# Design review: a helical minibinder against an elapid saposin B-type protein

The binder covers a largely hydrophobic surface on a saposin B-type domain-containing protein from Elapidae. One target helix supplies most of this surface, with a cluster of aromatic side chains on one side and an acidic loop residue at the edge.

Target sequence: PHLVCDICKKVVQLAENMVENNNTEEQIIHQMVNVCYMLPHEVIPQCRDFVNSYGMAVLIMLLDATKPESVCIRFHFCPEDVSLSTSRCSYLFYIFCL

Starting design, a 76-residue minibinder: MSKAEEKVEKIFSKYIKKLDKLKVSDSKREHALQALQLLFQIVLEKIENAEDEEEQEKLAEMFEKAAESIIKAAAN

The two are predicted to dock like this:
Amino acid sequence: PHLVCDICKKVVQLAENMVENNNTEEQIIHQMVNVCYMLPHEVIPQCRDFVNSYGMAVLIMLLDATKPESVCIRFHFCPEDVSLSTSRCSYLFYIFCL
Amino acid sequence: MSKAEEKVEKIFSKYIKKLDKLKVSDSKREHALQALQLLFQIVLEKIENAEDEEEQEKLAEMFEKAAESIIKAAAN
Repeated sequence: PHLVCDICKKVVQLAENMVENNNTEEQIIHQMVNVCYMLPHEVIPQCRDFVNSYGMAVLIMLLDATKPESVCIRFHFCPEDVSLSTSRCSYLFYIFCL
Repeated sequence: MSKAEEKVEKIFSKYIKKLDKLKVSDSKREHALQALQLLFQIVLEKIENAEDEEEQEKLAEMFEKAAESIIKAAAN
């Protein structure tokens, strides 16, 4: 459970930095894959699977002015703060509670 | 409604139908559906606020690529 959360956070951090530096979508996706090979050997396959599955989704989320730390929570890869999740369900993100 | 918005709606409908037909667990299906719905909402909003048709088409292409990747991941 925490492994995918950690991978997502690393990928989002890289993507945010590259968006701020005016890189193209293709460049960012390519570097997301490369960052996987910087991780411990045993997690590289899961990191590559994550990027292949959700790399473009991460970029779209960053276009929405979503805080990078919220991206992984909104995709349910990382756990939510209990107090925040109650507030978000009740009025801001009701489409996700349906 | 712009041509890009119509394209995104058709893409969303296409991949929702594909997801419904997949032989996958309920949890995988629900996770993929939630992701598709979130991206659909974001992309439509960005297209409505986009200044030119080139940006609108790029957003639609990004959504199609993201949807394809998510469905392939759900299918394993």

All structures and binding effects here are computed rather than measured, and may be mistaken.

The binder's second helix lays Leu38, Leu39, Ile42 and Val43 over the patch formed by target Ala57, Ile60 and Met61. Binder His31 and Ala35 face the aromatic cluster of target Tyr54, Phe75 and Phe77, while binder Lys46 reaches target Leu63 and Asp64. The binder's third helix, from Met62 to Ile70, covers target Met56 and its neighbours. Each variant is compared with the baseline, the best design so far, which at first is the starting design.

## E45Y

Flagging E45Y: predicted to be far looser than the baseline. Binder Glu45, on the second helix, sits close to target Asp64, so removing its negative charge looks attractive on paper. With tyrosine there, however, the binder cannot be placed on the target with confidence. The original contacts do not explain the loss.

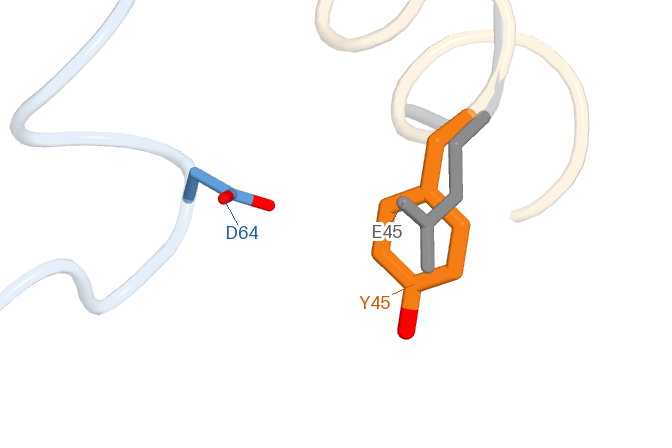
E45Y near target Asp64, with the variant laid onto the earlier design's pose, the old side chain in gray, the new one in orange and the target in blue. The close-ups each come from a single predicted structure, whose polar contacts are dashed; the text goes by what most predictions agree on, which may be fewer bonds.

## H31K+K46A

Next to the baseline, the H31K+K46A variant is predicted to bind the target much worse. Binder His31 hydrogen-bonds to target Tyr54 and the Phe75 backbone, and rests against Tyr54 and Phe77. Binder Lys46 hydrogen-bonds to the backbone of target Leu63. The variant has no reliable bound arrangement, perhaps because both ends of the second helix's contact strip are disturbed at once.

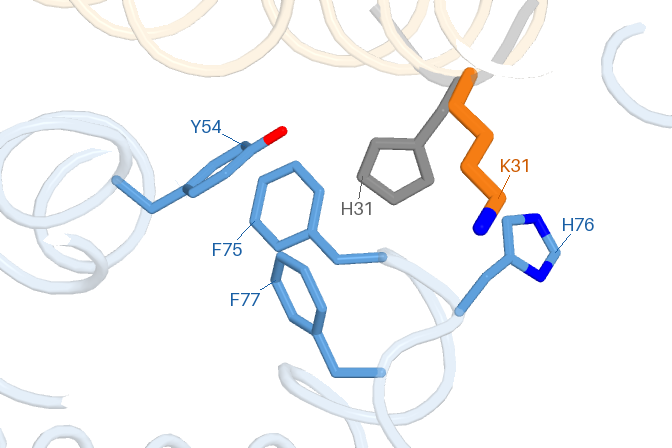
H31K overlaid on the earlier pose, beside target Tyr54, Phe75, His76 and Phe77.

## M62K

When M62K is introduced, the modelled complex is far weaker. Binder Met62, on the third helix, lies against target Met56, Ile60 and Leu63. Lysine has a similar reach but ends in a charge, which these hydrophobic neighbours probably accommodate poorly. No dependable binding geometry emerges.

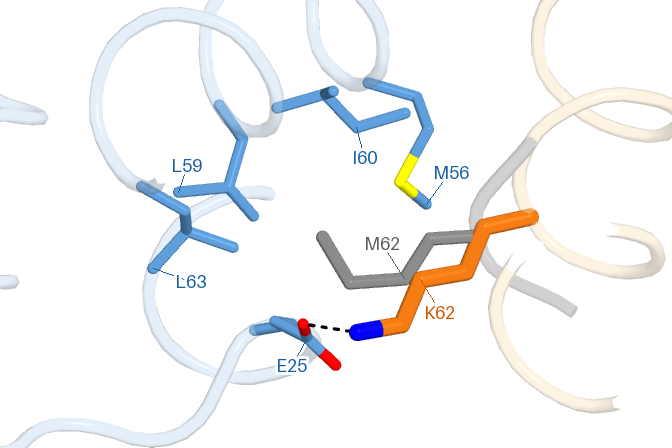
M62K among target Glu25, Met56, Leu59, Ile60 and Leu63.

## I42R+A66F

Consider I42R+A66F. Relative to the baseline, predicted affinity is sharply lowered. Binder Ile42 touches target Ile60 and Asp64, and binder Ala66 sits against target Met56. Arginine could in principle pair with that aspartate, but the variant's placement is too uncertain to show it. Either a charge beside the hydrophobic patch or a large ring in place of a methyl group could be responsible.

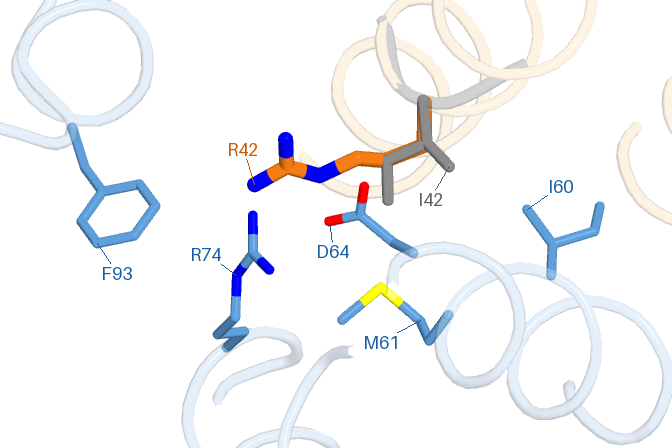
I42R overlaid on the earlier pose, with target Ile60, Met61, Asp64 and Arg74.

## S69N

The S69N swap seems to do nothing to predicted binding. On the binder's third helix, Ser69 hydrogen-bonds to the backbone of target Asn52 and touches Ser53, and asparagine does the same. Either small polar side chain appears to suit this edge of the site. The baseline keeps serine.

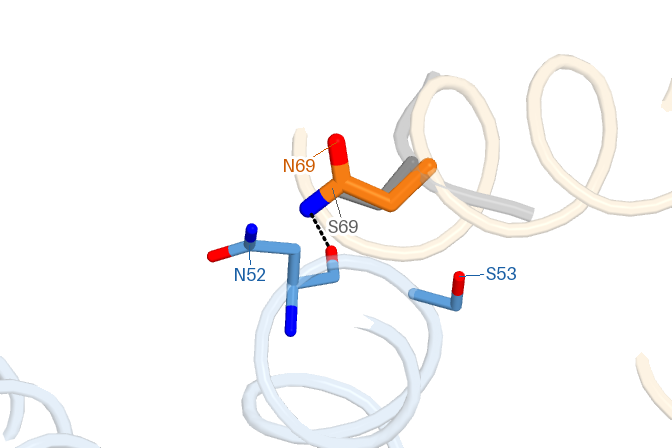
S69N beside target Asn52 and Ser53.

## Q41M+A66P

Flagging Q41M+A66P: expected to be much looser than the baseline. Binder Gln41 has no lasting contact with the target, whereas Ala66 meets target Met56 from within the third helix. The variant yields no trustworthy complex. Proline breaks a helix's backbone hydrogen bonding and is the likelier cause, though neither swap is tested alone.

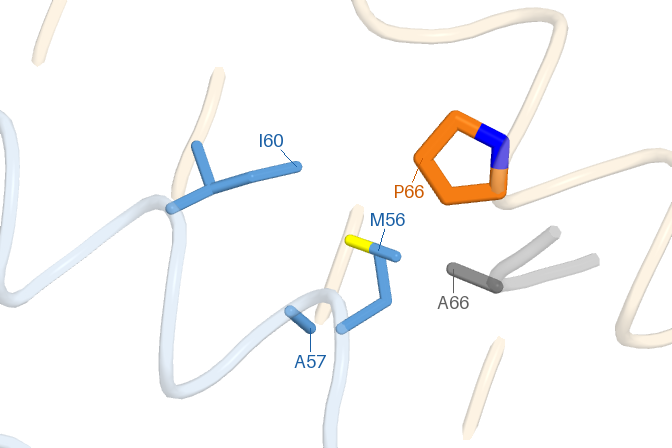
A66P facing target Met56, Ala57 and Ile60.

## L38R+I70T

Next to the baseline, the L38R+I70T variant binds far worse in the prediction. Binder Leu38 lies against target Met61 and Arg74, and binder Ile70 against target Tyr54. The variant's own contacts cannot be assigned reliably. The new arginine may be repelled by target Arg74, and threonine offers the tyrosine ring less hydrophobic surface.

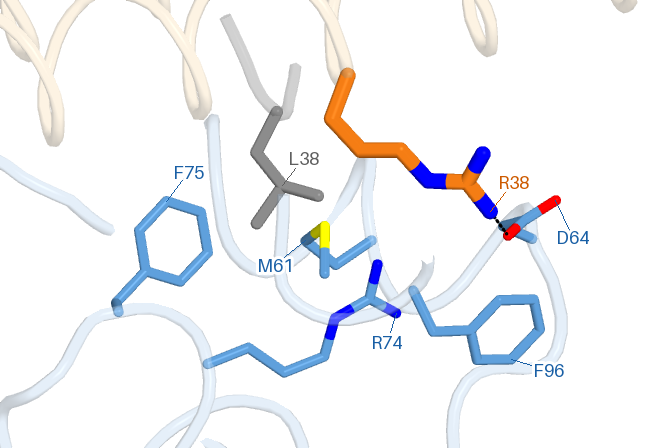
L38R with target Met61, Asp64, Arg74, Phe75 and Phe96.

## H31Y+L59I

When H31Y+L59I is introduced, the computed complex is much weaker. Binder Leu59 only grazes target Leu63, while His31 hydrogen-bonds into the target's aromatic cluster. Tyrosine keeps a ring at that position, but it is longer and places its polar group differently. That mismatch is a plausible cause, although paired swaps and an unsettled binding geometry leave the question open.

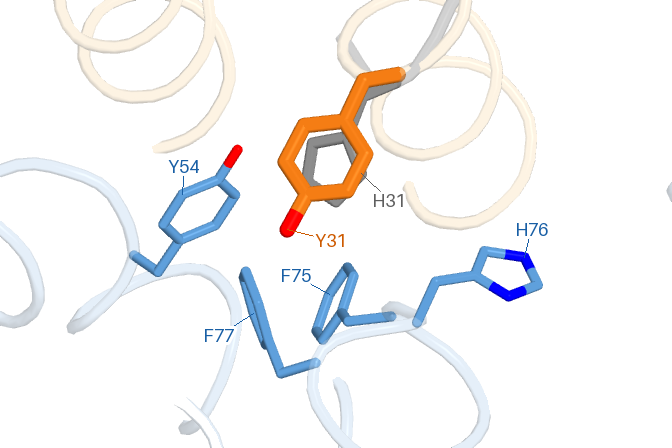
H31Y overlaid on the earlier pose, next to target Tyr54, Phe75, His76 and Phe77.

## L38P+F63N

Consider L38P+F63N. Its predicted affinity falls far below the baseline's. Binder Pro38 touches target Phe75 in place of Met61 and Arg74, while binder Asn63, like the phenylalanine before it, only brushes target Ile60.

Nearby, binder His31 loses its packing against target Tyr54 and its hydrogen bond to the Phe75 backbone. Gains elsewhere, including a salt bridge from binder Lys46 to target Asp64, do not compensate. Proline may distort the second helix, and losing the phenylalanine may loosen the binder's own core.

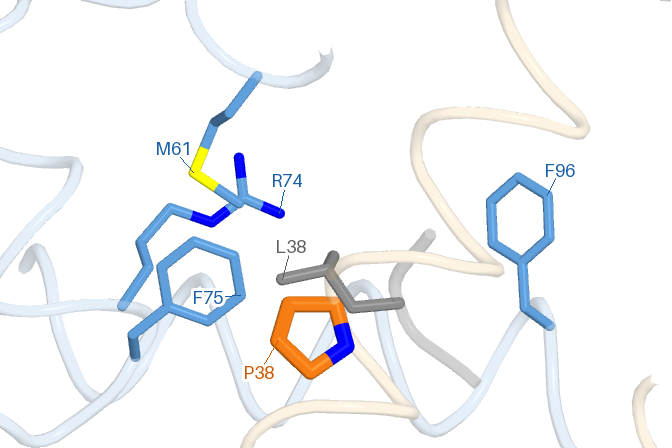
L38P near target Met61, Arg74, Phe75 and Phe96.

## Q34F

The Q34F swap seems to hurt predicted binding badly. Binder Gln34, on the second helix, makes only glancing contact with target His76, yet phenylalanine here leaves the binder without a convincing docked position. So light a contact does not explain the size of the loss, though a rigid, nonpolar ring may fit this rim poorly.

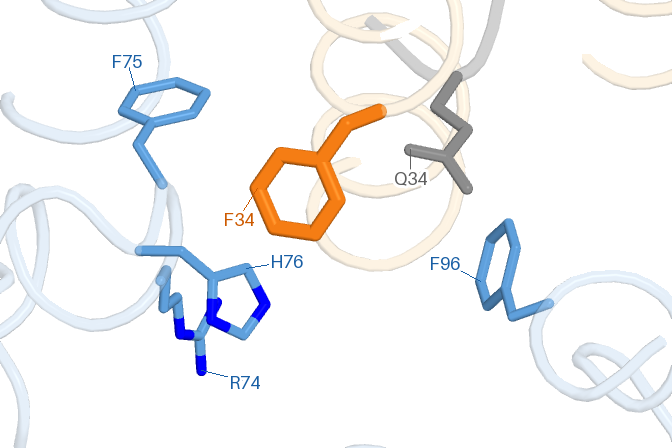
Q34F beside target Arg74, Phe75, His76 and Phe96.

## A35I

Flagging A35I: predicted to be tighter than the baseline. Binder Ala35 reaches only target Phe75, whereas isoleucine touches both Phe75 and Tyr54. The larger aliphatic side chain probably fills space against the aromatic cluster that a methyl group leaves open. Binder His31 gives up its hydrogen bond and packing with target Tyr54, so those contacts appear dispensable here. A35I is carried forward as the new baseline.

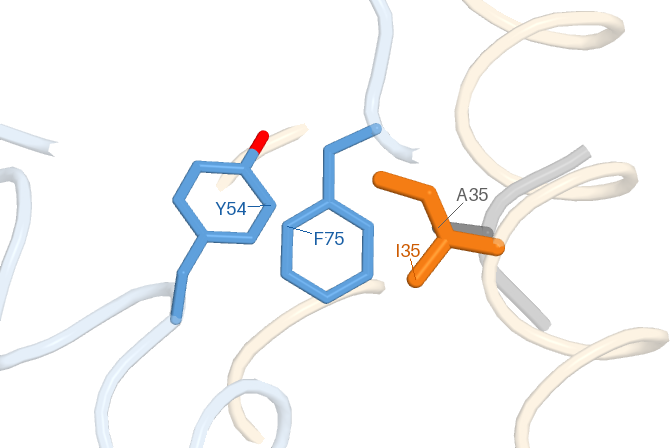
A35I against target Tyr54 and Phe75.

## L39I+I42V

Next to the baseline, the L39I+I42V variant is predicted to bind the target better. Both binder positions keep their current partners: target Ala57, Ile60 and Met61 for residue 39, and target Ile60, Met61 and Asp64 for residue 42. Binder Ile35, however, now also reaches target Phe77. The reshaped side chains may let the second helix settle more snugly, but neither swap can be credited alone. Both join A35I in the baseline.

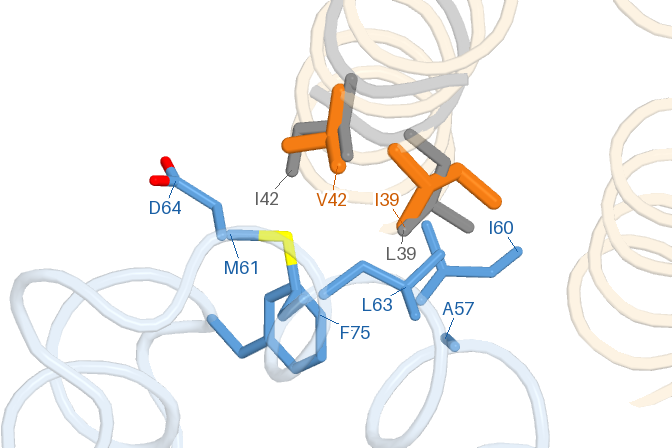
L39I+I42V with target Ala57, Ile60, Met61, Leu63, Asp64 and Phe75.

## D52T

When D52T is introduced, the predicted strength of the complex is essentially no different. Binder residue 52 sits in a loop and makes no sustained target contact as either aspartate or threonine. Binder Met62 loses touch with target Glu25, at no evident cost. The swap is not kept.

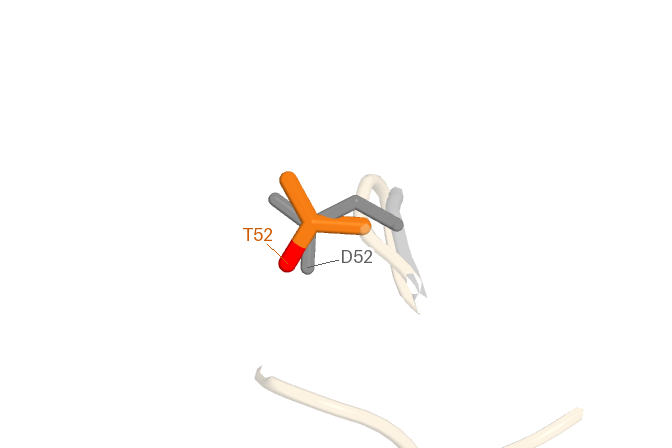
D52T, with no target residue close enough to be drawn.

## I35Y+F63V

Consider I35Y+F63V. Relative to the baseline, computed affinity is greatly lowered. Binder Tyr35 still touches target Tyr54 and Phe75 and adds a hydrogen bond to the Phe75 backbone, but it no longer reaches Phe77. Binder His31 loses both its own bond to that backbone and its contact with target Phe77, suggesting that tyrosine displaces it.

Binder Val63 meets target Ile60 more fully than phenylalanine does, but may support the binder's core less well. The effects of the two swaps cannot be separated.

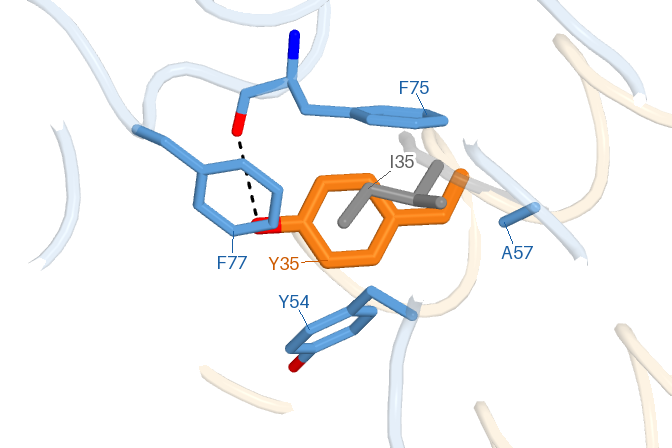
I35Y among target Tyr54, Ala57, Phe75 and Phe77.

## I39D

The I39D swap seems to make little difference to predicted binding. Binder Asp39 stays against target Ala57 and Ile60 but loses Met61. On the third helix, binder Ile70 shifts from target Tyr54 to Ala57, and binder Ala73 picks up target Tyr54. A charge on this hydrophobic patch would normally be costly. The rearrangement may compensate, but the contacts do not clearly explain the tolerance. Ile39 stays in the baseline.

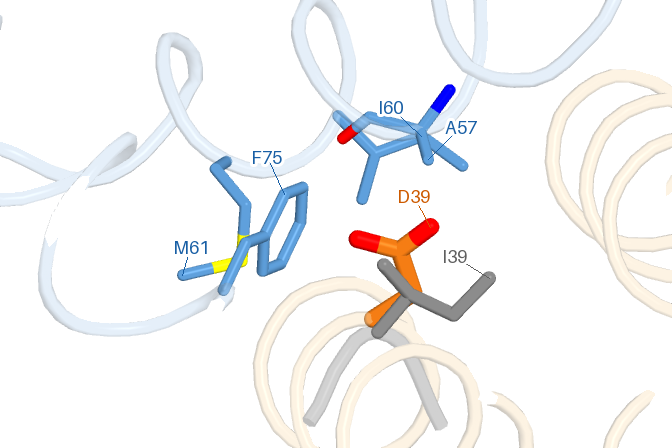
I39D facing target Ala57, Ile60, Met61 and Phe75.

## K46R

Flagging K46R: probably indistinguishable from the baseline in predicted affinity. Binder Arg46 still lies against target Leu63 but lacks lysine's hydrogen bond to that residue's backbone. The bond therefore seems to matter little, at least while a long, positive side chain remains. Lysine is retained.

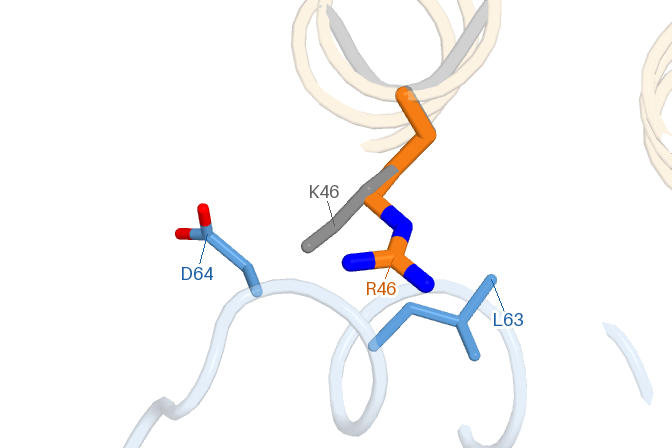
K46R beside target Leu63 and Asp64.

## M62L+A66I

Next to the baseline, the M62L+A66I variant is expected to bind far worse. Binder Met62 rests against target Glu25, Met56 and Ile60, while the shorter leucine only skims the latter two. Binder Ile66 keeps target Met56 and adds Ala57.

The second helix is affected too: despite some new contacts along it, binder Ile39 loses target Ile60, and binder Val42 loses target Ile60 and Met61. Extra bulk at position 66 may prop the binder off the central patch, and lost reach at 62 may contribute. Neither swap is kept.

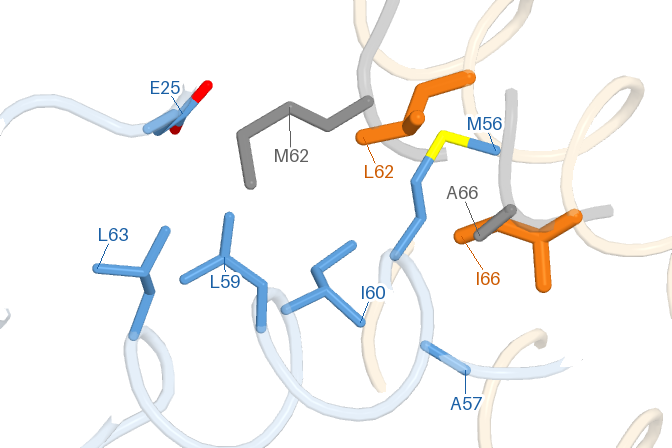
M62L+A66I with target Glu25, Met56, Ala57, Leu59, Ile60 and Leu63.

## A35I+L39I+I42V

The best design overall carries A35I+L39I+I42V. It is predicted to bind far better than the starting design, and its interface is modelled with confidence.

Final sequence: MSKAEEKVEKIFSKYIKKLDKLKVSDSKREHALQILQLIFQVVLEKIENAEDEEEQEKLAEMFEKAAESIIKAAAN

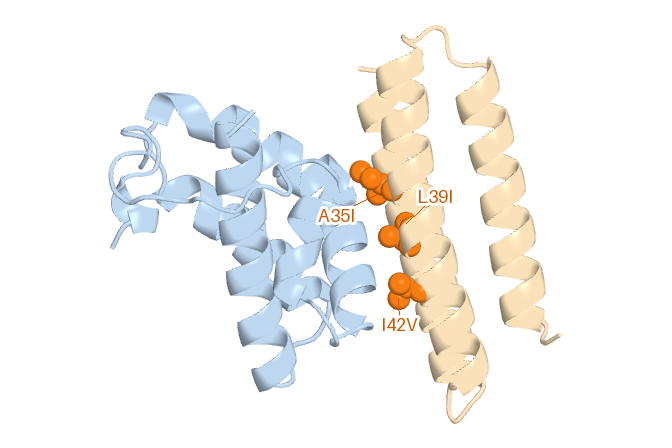
The whole final complex, with the target in pale blue, the binder in pale orange and the side chains changed by A35I+L39I+I42V as orange spheres.

## What this target wants from a binder

The predictions favor medium-sized aliphatic side chains along the binder's second helix. Isoleucine at position 35, against target Tyr54, Phe75 and Phe77, is the only gain traced to a single swap. Binder Leu38, Ile39, Val42 and Val43 cover the patch around target Ile60 and Met61, with Ile39 and Val42 favored as a pair, although position 39 also tolerates aspartate. On the third helix, the favored arrangement is a long, nonpolar Met62 and a small Ala66 over target Met56, with binder Ile70 against target Tyr54.

At the rim, the predictions favor keeping polar side chains. In the final design, binder His31 hydrogen-bonds to the backbone of target Phe75, and binder Gln34 to target His76. Binder position 69 accepts serine or asparagine, and position 46 lysine or arginine.

The clearest binder swaps to avoid are lysine at 62, phenylalanine at 34 and tyrosine at 45, each strongly disfavored on its own. The predictions also argue against proline in the contact helices, arginine at 38 or 42, tyrosine at 35, bulk at 66, and replacing His31 or Phe63, though that evidence comes only from paired swaps.